User: The target is a tyrosine-type recombinase/integrase from Actinomycetota.

Target sequence: MTAARRPVRRLRPVREEVPRLREAIDAFLAQPDLAPSSRRSYAQTLGRLRDAVGADRPLKQLGARELERAAREAWGALAPATWNRHVATLRSFSSFCSRRGWLDGAMADGLQRRRAPADRTKAIPDDLLERLWRRDDVAVREKALWRLLYETAARAQEVLSLDVSDVDLDNRRARVRSKGGDTDWLHLQTGSARLLPRLVAGRSRGPVFLAARRPAPARTPATADLCPYTGRARLSYRRAEEIFSAVSGGWTLHQLRHSALTHLAEADVSLPLLMAKSRHTSLRSLQRYARPGPEAVAKLTAEHDRERRRR

Starting minibinder: DEDDEDFEEFEDNKEALEKRFKKGMKKIKKAGFKDLEKGLSNMQIESIEDFELLKKWFPQYFN

A model of the two together, with the target as the first chain:
């Protein structure tokens, strides 16, 4: 039998025409048994798919490889739980369309669930971070900010508040002020040490991280938040977050800090050292990083005391 | 349990918890444990649960 032979019976008795993507999404969302919260969540996911593929795309022409590519581009860099939520929606939509005879039921088979961490951690995996570091379409300002946050585990506000005069490139450190008015130092690693000179570009005063444009006259900030060389203002936390979220596909600056602390804890860095590096003010915030158990912390404390007494 | 309620009200006194915290910090400083001293220097002890974590993690210094 050649592939040209045709079956004598019709296996799709109900639907005579295959809709465009928009119409299929509307029909899916109109199902009477969808809870309002589910409908909103599904609409968000399928709206992103519609925008990526084209609302007027005939559904018949939407192949499994195109669906997989669109999903990876939209959500592939996000946490496994977020990825799994979107994949579940796409699978549900695919099944709905298949029941109506509009699609081959295999369209979503290429969309695999990912294992979520047991505590639903939001740490960025090392391979995703490496891809972020290697991007050549990202300005040096962003790369320096993200590297510095990751390497120091500092809060984004601490890093964004840096002035050029706080950066000591010769000794690979940057001064920050603690809440009590005392000074502290962030220690630069290789990535930050390479990127910061390029960003500072010979400036000696003003904010390290600058917004792309001069502020409007009505919005001119205090002199301490202006670059005396360019007139540009200190980069705001909100703008820095918007840029990182857009480039990373939904990650936050806090997740860079969380990833740094998680990876240090996984490398068996002691809790006292991790606490000194992170500058947390809340012990409860640290519990998620203190996992190996209290016994490991108590052991490190006892070993420090033994070394002290031998002196 | 009624004794626990009385102690719970007393132990929720933020000033009393801070006094116990500062006492432990003095022990840490005398021990020369620089990483722990620095790590705890910014901590705010606002509840009994916070202090119970200190006792659990660093029992040599907090009672």
């Amino acid at each position: 039998m050649t592939a040209a032979r045709r079956p004598v019976r019709r296996l799709r008795p109900v639907r005579e025409e295959v809709p465009r993507l928009r119409e299929a999404i509307d029909a899916f969302l109109a199902q009477p048994d969808l809870a309002p919260s589910s409908r909103r969540s599904y609409a968000q996911t399928l709206g992103r798919l519609r925008d990526a593929v084209g609302a007027d795309r005939p559904l018949k022409q939407l192949g499994a490889r195109e669906l997989e590519r669109a999903a990876r581009e939209a959500w592939g860099a996000l946490a496994p739980a977020t990825w799994n939520r979107h994949v579940a929606t796409l699978r549900s939509f695919s099944s709905f369309c298949s029941r109506r005879g509009w699609l081959d039921g295999a369209m979503a088979d290429g969309l695999q669930r990912r294992r979520a961490p047991a505590d639903r951690t939001k740490a960025i995996p090392d391979d995703l971070l490496e891809r972020l570091w290697r991007r050549d379409d990202v300005a040096v300002r962003e790369k320096a900010l993200w590297r510095l946050l990751y390497e120091t585990a500092a809060r984004a506000q601490e890093v964004l508040s840096l002035d050029v005069s706080d950066v000591d490139l010769d000794n690979r450190r940057a001064r920050v002020r603690s809440k009590g008015g005392d000074t502290d130092w962030l220690h630069l690693q290789t990535g930050s040490a390479r990127l910061l000179p390029r960003l500072v570009a010979g400036r000696s005063r003003g904010p390290v991280f600058l917004a792309a444009r001069r502020p409007a006259p009505a919005r001119t900030p205090a002199t301490a938040d202006l670059c005396p060389y360019t007139g540009r203002a200190r980069l705001s936390y909100r703008r820095a977050e918007e840029i990182f979220s857009a480039v990373s596909g939904g990650w936050t600056l806090h997740q860079l800090r969380h990833s740094a602390l998680t990876h240090l804890a996984e490398a068996d860095v002691s809790l006292p050292l991790l606490m000194a590096k992170s500058r947390h003010t809340s012990l409860r915030s640290l519990q998620r990083y203190a996992r190996p158990g209290p016994e490991a912390v108590a052991k490190l404390t006892a070993e420090h005391d033994r070394e002290r007494r031998r002196r | 349990d009624e004794d626990d309620e009385d102690f719970e009200e007393f132990e929720d006194n933020k000033e009393a918890l801070e006094k116990r915290f500062k006492k432990g910090m003095k022990k840490i400083k005398k021990a020369g444990f620089k990483d722990l001293e620095k790590g705890l220097s910014n901590m705010q002890i606002e509840s009994i649960e916070d202090f119970e974590l200190l006792k659990k993690w660093f029992p040599q210094y907090f009672n």

Advisor: All structures and binding effects here are computed rather than observed.

User: Sort the binder swaps G32->Q + L40->F + W57->M into one of three bins: stronger, weaker or no change.

Advisor: Much weaker, by prediction, so the starting design remains the baseline. In it, G32 grazes the target, L40 in helix 2 rests on target M275, and W57 in helix 3 lies across target L271, L283, L286, Q287 and A290. The variant has no reliable pose. Losing tryptophan's broad ring is a plausible cause, but the swaps cannot be separated.

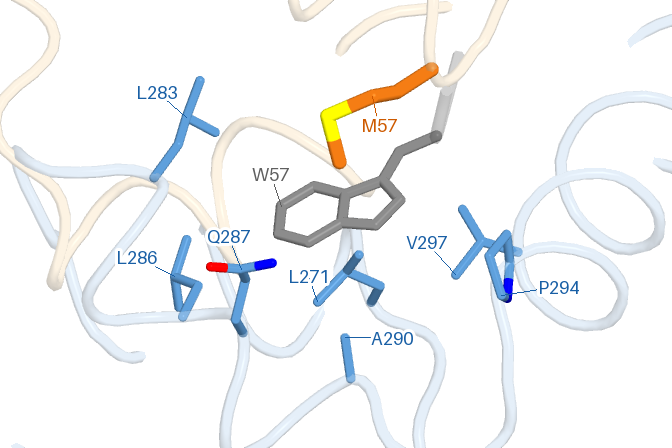
W57->M overlaid on the earlier pose near target L271, L283 and L286, with the old side chain gray, the new orange and target residues blue. Throughout, dashed lines are the polar contacts of just the one model drawn; the description keeps to bonds found in a majority of the models.

User: Would G39->V bind better or worse than the baseline?

Advisor: Worse, in the model. G39 in helix 2 skims target P272, M275, A276 and H280, and with valine no dependable placement emerges. There is probably too little room for a branched side chain.

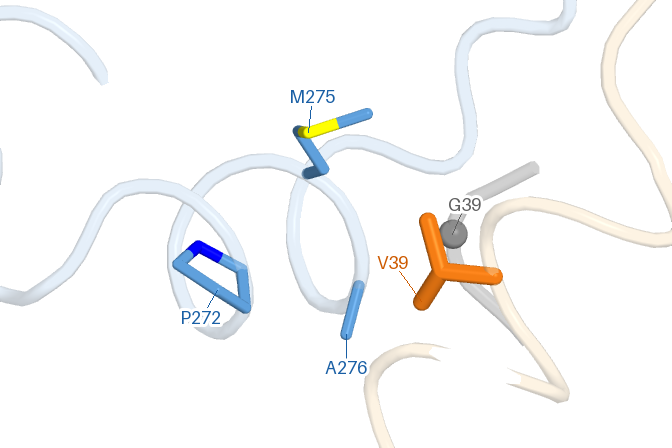
G39->V beside target P272, M275 and A276.

User: If G24->A + N42->F + M43->I were adopted, would it be worth keeping?

Advisor: No, predicted binding declines sharply. G24 in helix 1 has no lasting target contact, N42 at the end of helix 2 brushes target R279 and its neighbors, and loop residue M43 lies along target H280 to L283. The variant's pose is uncertain, and no single swap can be blamed.

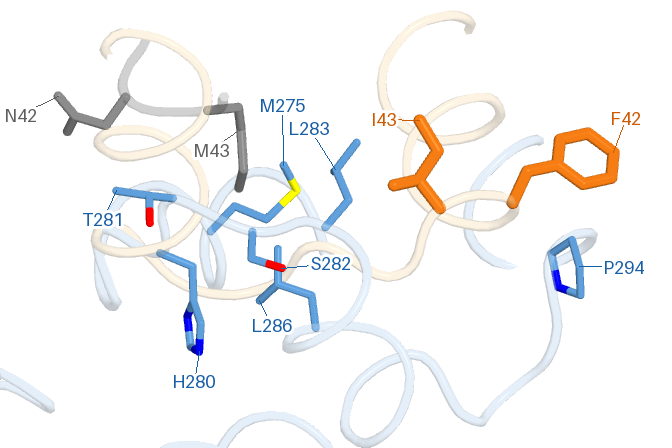
M43->I and N42->F overlaid on the earlier pose near target M275, H280, T281 and L283.

User: Give me a call on I28->V + M43->I: keep, cut or indifferent?

Advisor: Keep; predicted binding improves, making this the baseline. Position 28 in helix 1 stays off the target. I43 retains target T281 and L283, gives up H280 and S282, and reaches M275, so a compact, branched side chain may suit this hydrophobic spot. Binder N42 also settles against target R279, while binder F33 loses target T301 and binder Y61 loses its hydrogen bond to target D305. The credit belongs to the pair.

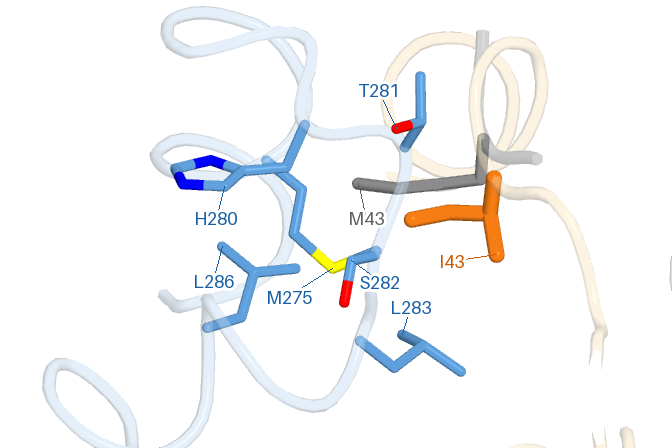
M43->I near target M275, T281 and L283, with the old binder overlaid on the new pose.

User: Which bin does N42->F alone go in: stronger, weaker or no change?

Advisor: Much weaker, as modelled. N42 lies against target R279, and with phenylalanine the binder has no trustworthy pose. Aromatic rings can stack on arginine, so the contacts do not explain this loss.

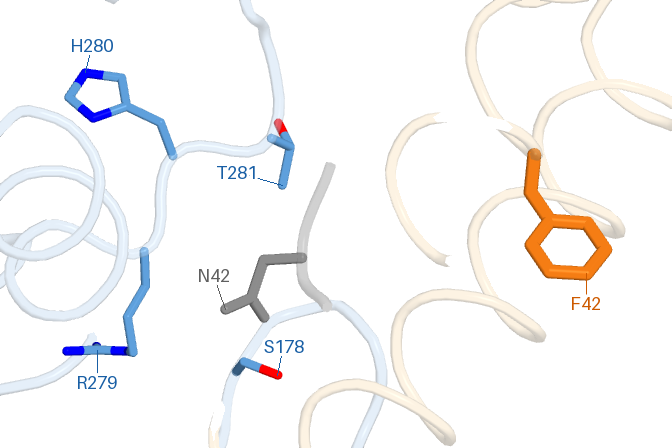
N42->F overlaid on the earlier pose near target R279, H280 and T281.

User: Would D50->S bind better or worse?

Advisor: Far worse, by prediction, with no settled pose. D50 in helix 3 only grazes target L283 and R284. Its negative charge may matter near that arginine, though such light contact hardly accounts for the drop.

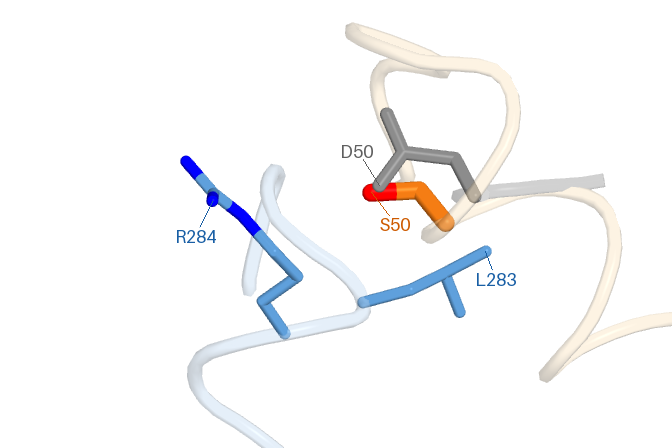
D50->S overlaid on the earlier pose beside target L283 and R284.

User: Would F33->L + L53->F be worth adopting?

Advisor: No, computed binding declines. Loop residue 33 loses target P272. In helix 3, F53 keeps target L283 and Q287, trading R284 for L271 and A290. The binder shifts: its D50 gains target L283 and its W57 gains target R291, but W57 leaves target L283 and L286, and I43 leaves target M275. The new ring may be crowding the tryptophan out, although neither swap is isolated.

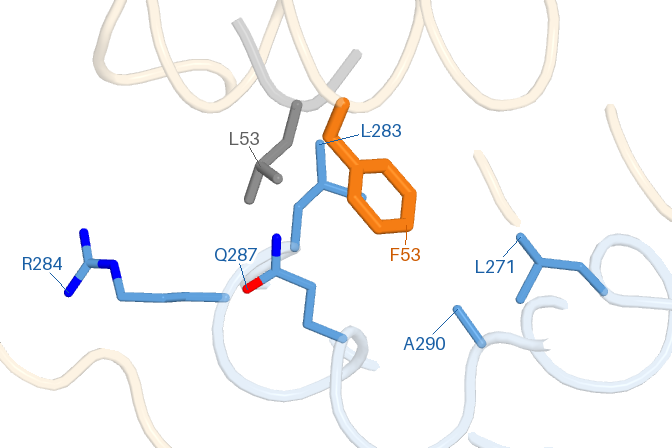
L53->F among target L271, L283, Q287 and A290.

User: What is your call on D1->E + L40->A + L53->M?

Advisor: Cut; predicted binding worsens greatly. D1 at the binder's tip has no steady contact, but L40 covers target M275 and L53 sits on target L283, R284 and Q287. The variant cannot be placed with confidence. Shrinking one leucine and making the other more flexible could loosen the hydrophobic face.

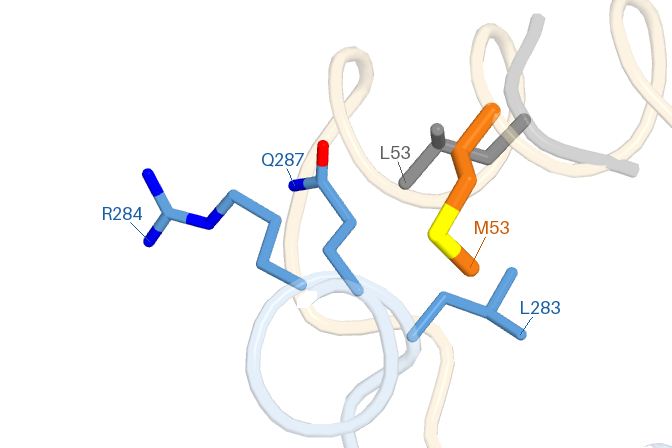
L53->M overlaid on the earlier pose near target L283, R284 and Q287.

User: Sort D35->S + I45->K: stronger, weaker or no change?

Advisor: Much weaker in the prediction, with no reliable pose. D35 in helix 2 rests on target P272 and L273, and loop residue I45 brushes target L283. Serine offers less surface, and lysine brings charge near a hydrophobic patch; either could be responsible.

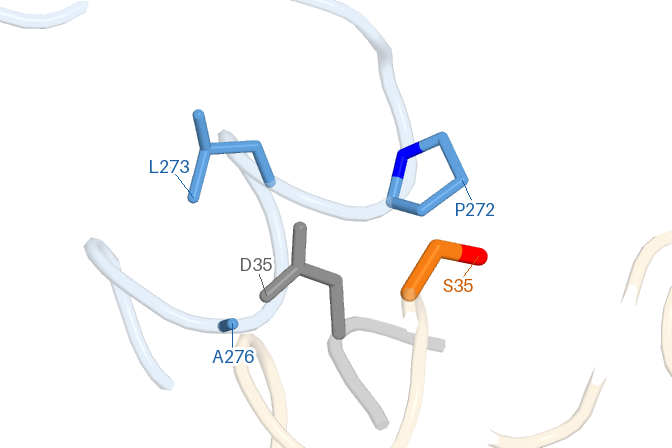
D35->S overlaid on the earlier pose near target P272, L273 and A276.

User: Would K30->E + F33->N + N42->F bind better or worse?

Advisor: Better, by prediction, and it becomes the baseline. Position 30 in helix 1 stays clear of the target, N33 only skims target P272 where F33 rested on it, and F42 takes over the contact with target R279. The pose moves, bringing binder L36 onto target M275. Since N42->F alone is strongly disfavored, its effect evidently depends on the accompanying swaps, perhaps through this repositioning.

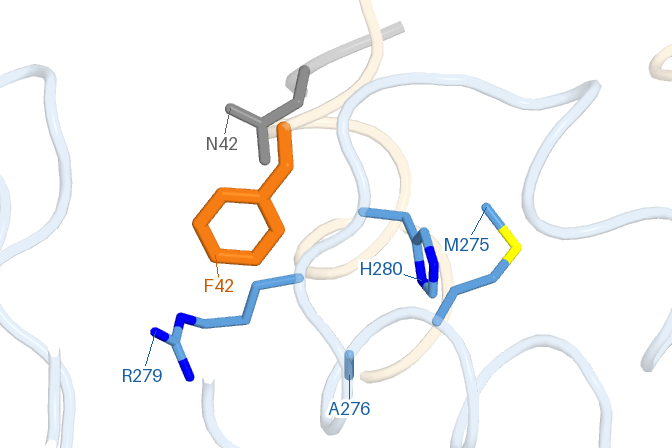
N42->F near target A276, R279 and H280, with the old binder overlaid on the new pose.

User: If E11->I + L40->F were adopted, would it be worth keeping?

Advisor: No, modelled binding falls steeply. Loop position 11 has no steady contact before or after. F40 still meets target M275, as L40 does, but the binder shifts. L40->F also features in the first round's loss, suggesting the ring fits poorly, though it never appears alone.

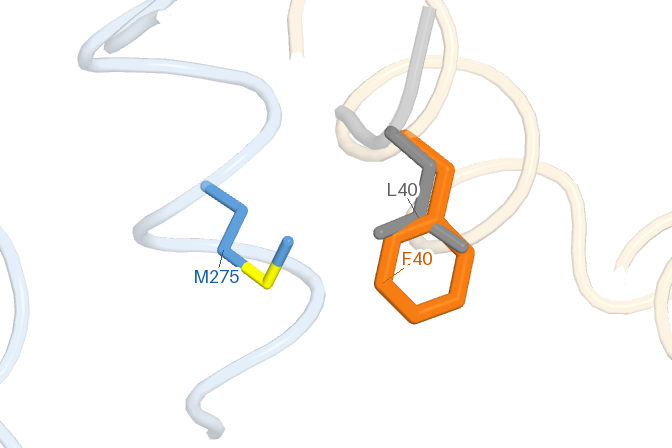
L40->F beside target M275.

User: Keep, cut or indifferent on K38->Q + I43->L?

Advisor: Cut; expected binding is far worse. In helix 2, neutral Q38 still touches target A276 but loses lysine's salt bridge to target D184. L43 keeps target T281 and L283, exchanging M275 for S282. As the pose changes, binder F42 gains target D184 and A276, while binder F58 loses target P272. Both the missing charge pair and the reduced cover of M275 could contribute.

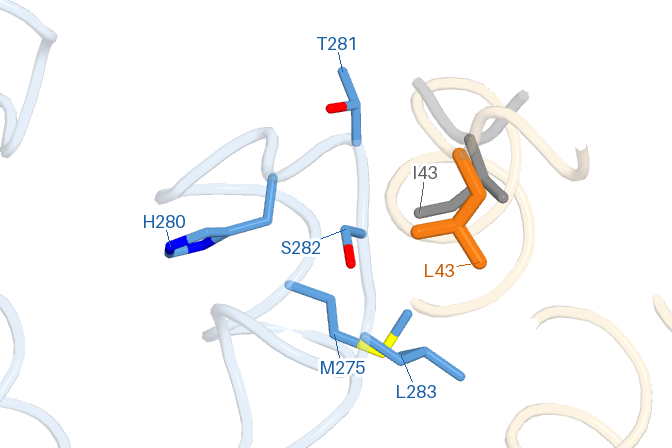
I43->L near target M275, T281, S282 and L283, with the old binder overlaid on the new pose.

User: Which bin for E46->K: stronger, weaker or no change?

Advisor: Stronger, as computed, so it joins the baseline. Neither side chain at this loop position holds a target contact. The pose shifts and binder D4 gains a salt bridge to target R155. The benefit appears indirect, and the contacts leave its cause unclear.

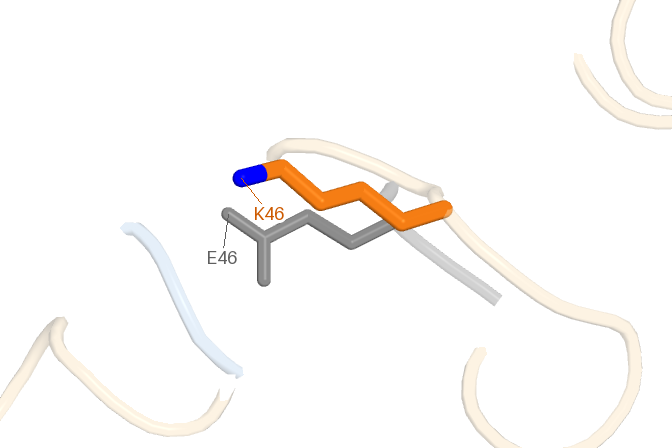
E46->K, with the old binder overlaid on the new pose and no target residue close enough to draw.

User: Would G24->L + E49->K bind better or worse?

Advisor: Neither; it is predicted to be about the same, and the baseline stands. Position 24 remains off the target. In helix 3, E49 has a salt bridge to target R284, which K49 abandons. The bridge from binder D4 to target R155 also goes, while binder D50 gains target L283. Those bridges seem dispensable here, or their loss is offset.

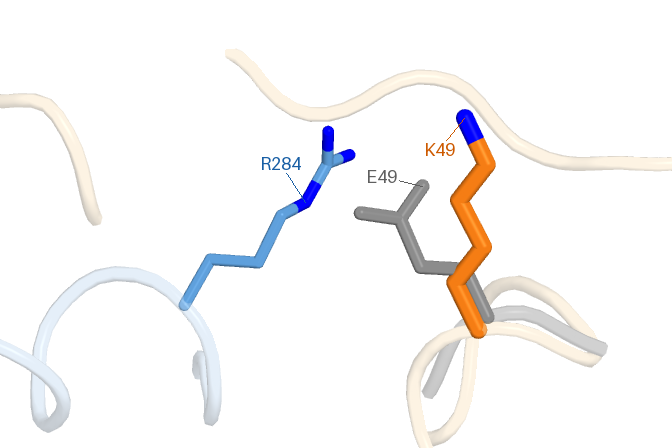
E49->K near target R284.

User: Would F7->M + E9->Q + D50->L be worth adopting?

Advisor: No, predicted binding drops heavily and the pose is unresolved. In the binder's opening loop, F7 grazes target R113 and E9 grazes target S92 and R113. D50 by now forms a salt bridge with target R284, which leucine cannot make. Together with D50->S, this suggests the acid matters, though the other swaps may contribute.

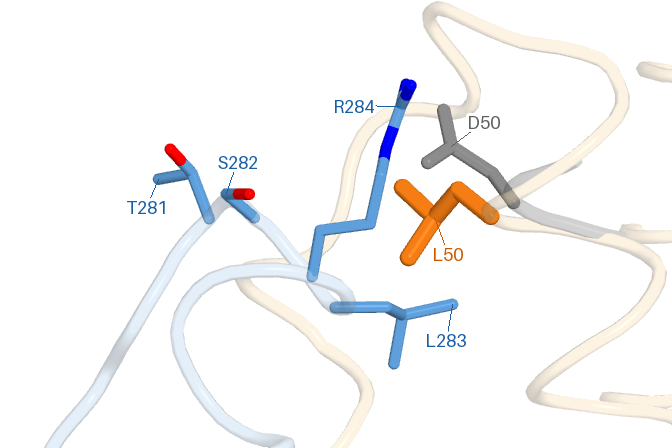
D50->L overlaid on the earlier pose near target S282, L283 and R284.

User: Give me a call on F58->L.

Advisor: Cut; modelled binding is far worse. F58, just past helix 3, spans target L271, P272 and M275, whereas leucine only brushes L271. The smaller side chain apparently cannot cover this hydrophobic patch.

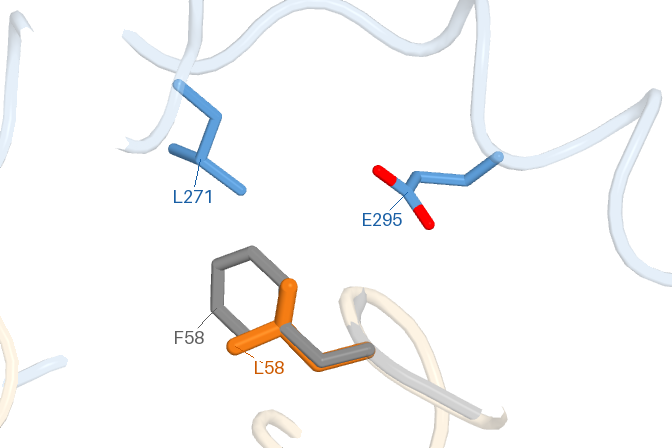
F58->L near target L271 and E295, with the old binder overlaid on the new pose.

User: Which design is best overall?

Advisor: The one carrying I28->V + K30->E + F33->N + N42->F + M43->I + E46->K. It has a confidently modelled interface and is predicted to bind far better than the start.

Final sequence: DEDDEDFEEFEDNKEALEKRFKKGMKKVKEAGNKDLEKGLSFIQIKSIEDFELLKKWFPQYFN

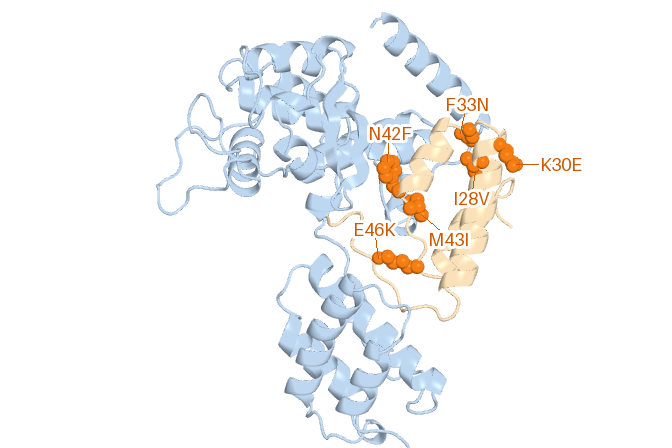
The final complex, with the target pale blue, the binder pale orange and side chains that differ from the start as orange spheres.

User: What does this target want from a binder?

Advisor: The predictions favor a closely fitted hydrophobic face against target L271, P272, M275 and L283. On the binder, that means leucines at 36, 40, 53 and 54, isoleucine at 43, and large aromatics at 57 and 58, with glycine at 39 for clearance. Single swaps support G39 and F58; the other preferences rest on combined swaps or contacts alone.

Around that face, they favor binder K38 pairing with target D184, binder D50 pairing with target R284, and binder D35 against target P272 and L273. Binder Q44 makes a backbone hydrogen bond with target T281. In the opening loop, binder D3, D4, E8 and D12 pair with target R257, R155, R284 and R99 respectively, and binder F10 rests near target L34, though no round isolates these residues. Binder K46 helps without touching the target, and binder F42 is favored only alongside E30 and N33.

The predictions argue against adding bulk at binder position 39, shrinking 58 or removing the acid at 50. Less directly, they disfavor resizing 40, 53 or 57 and neutralizing 38.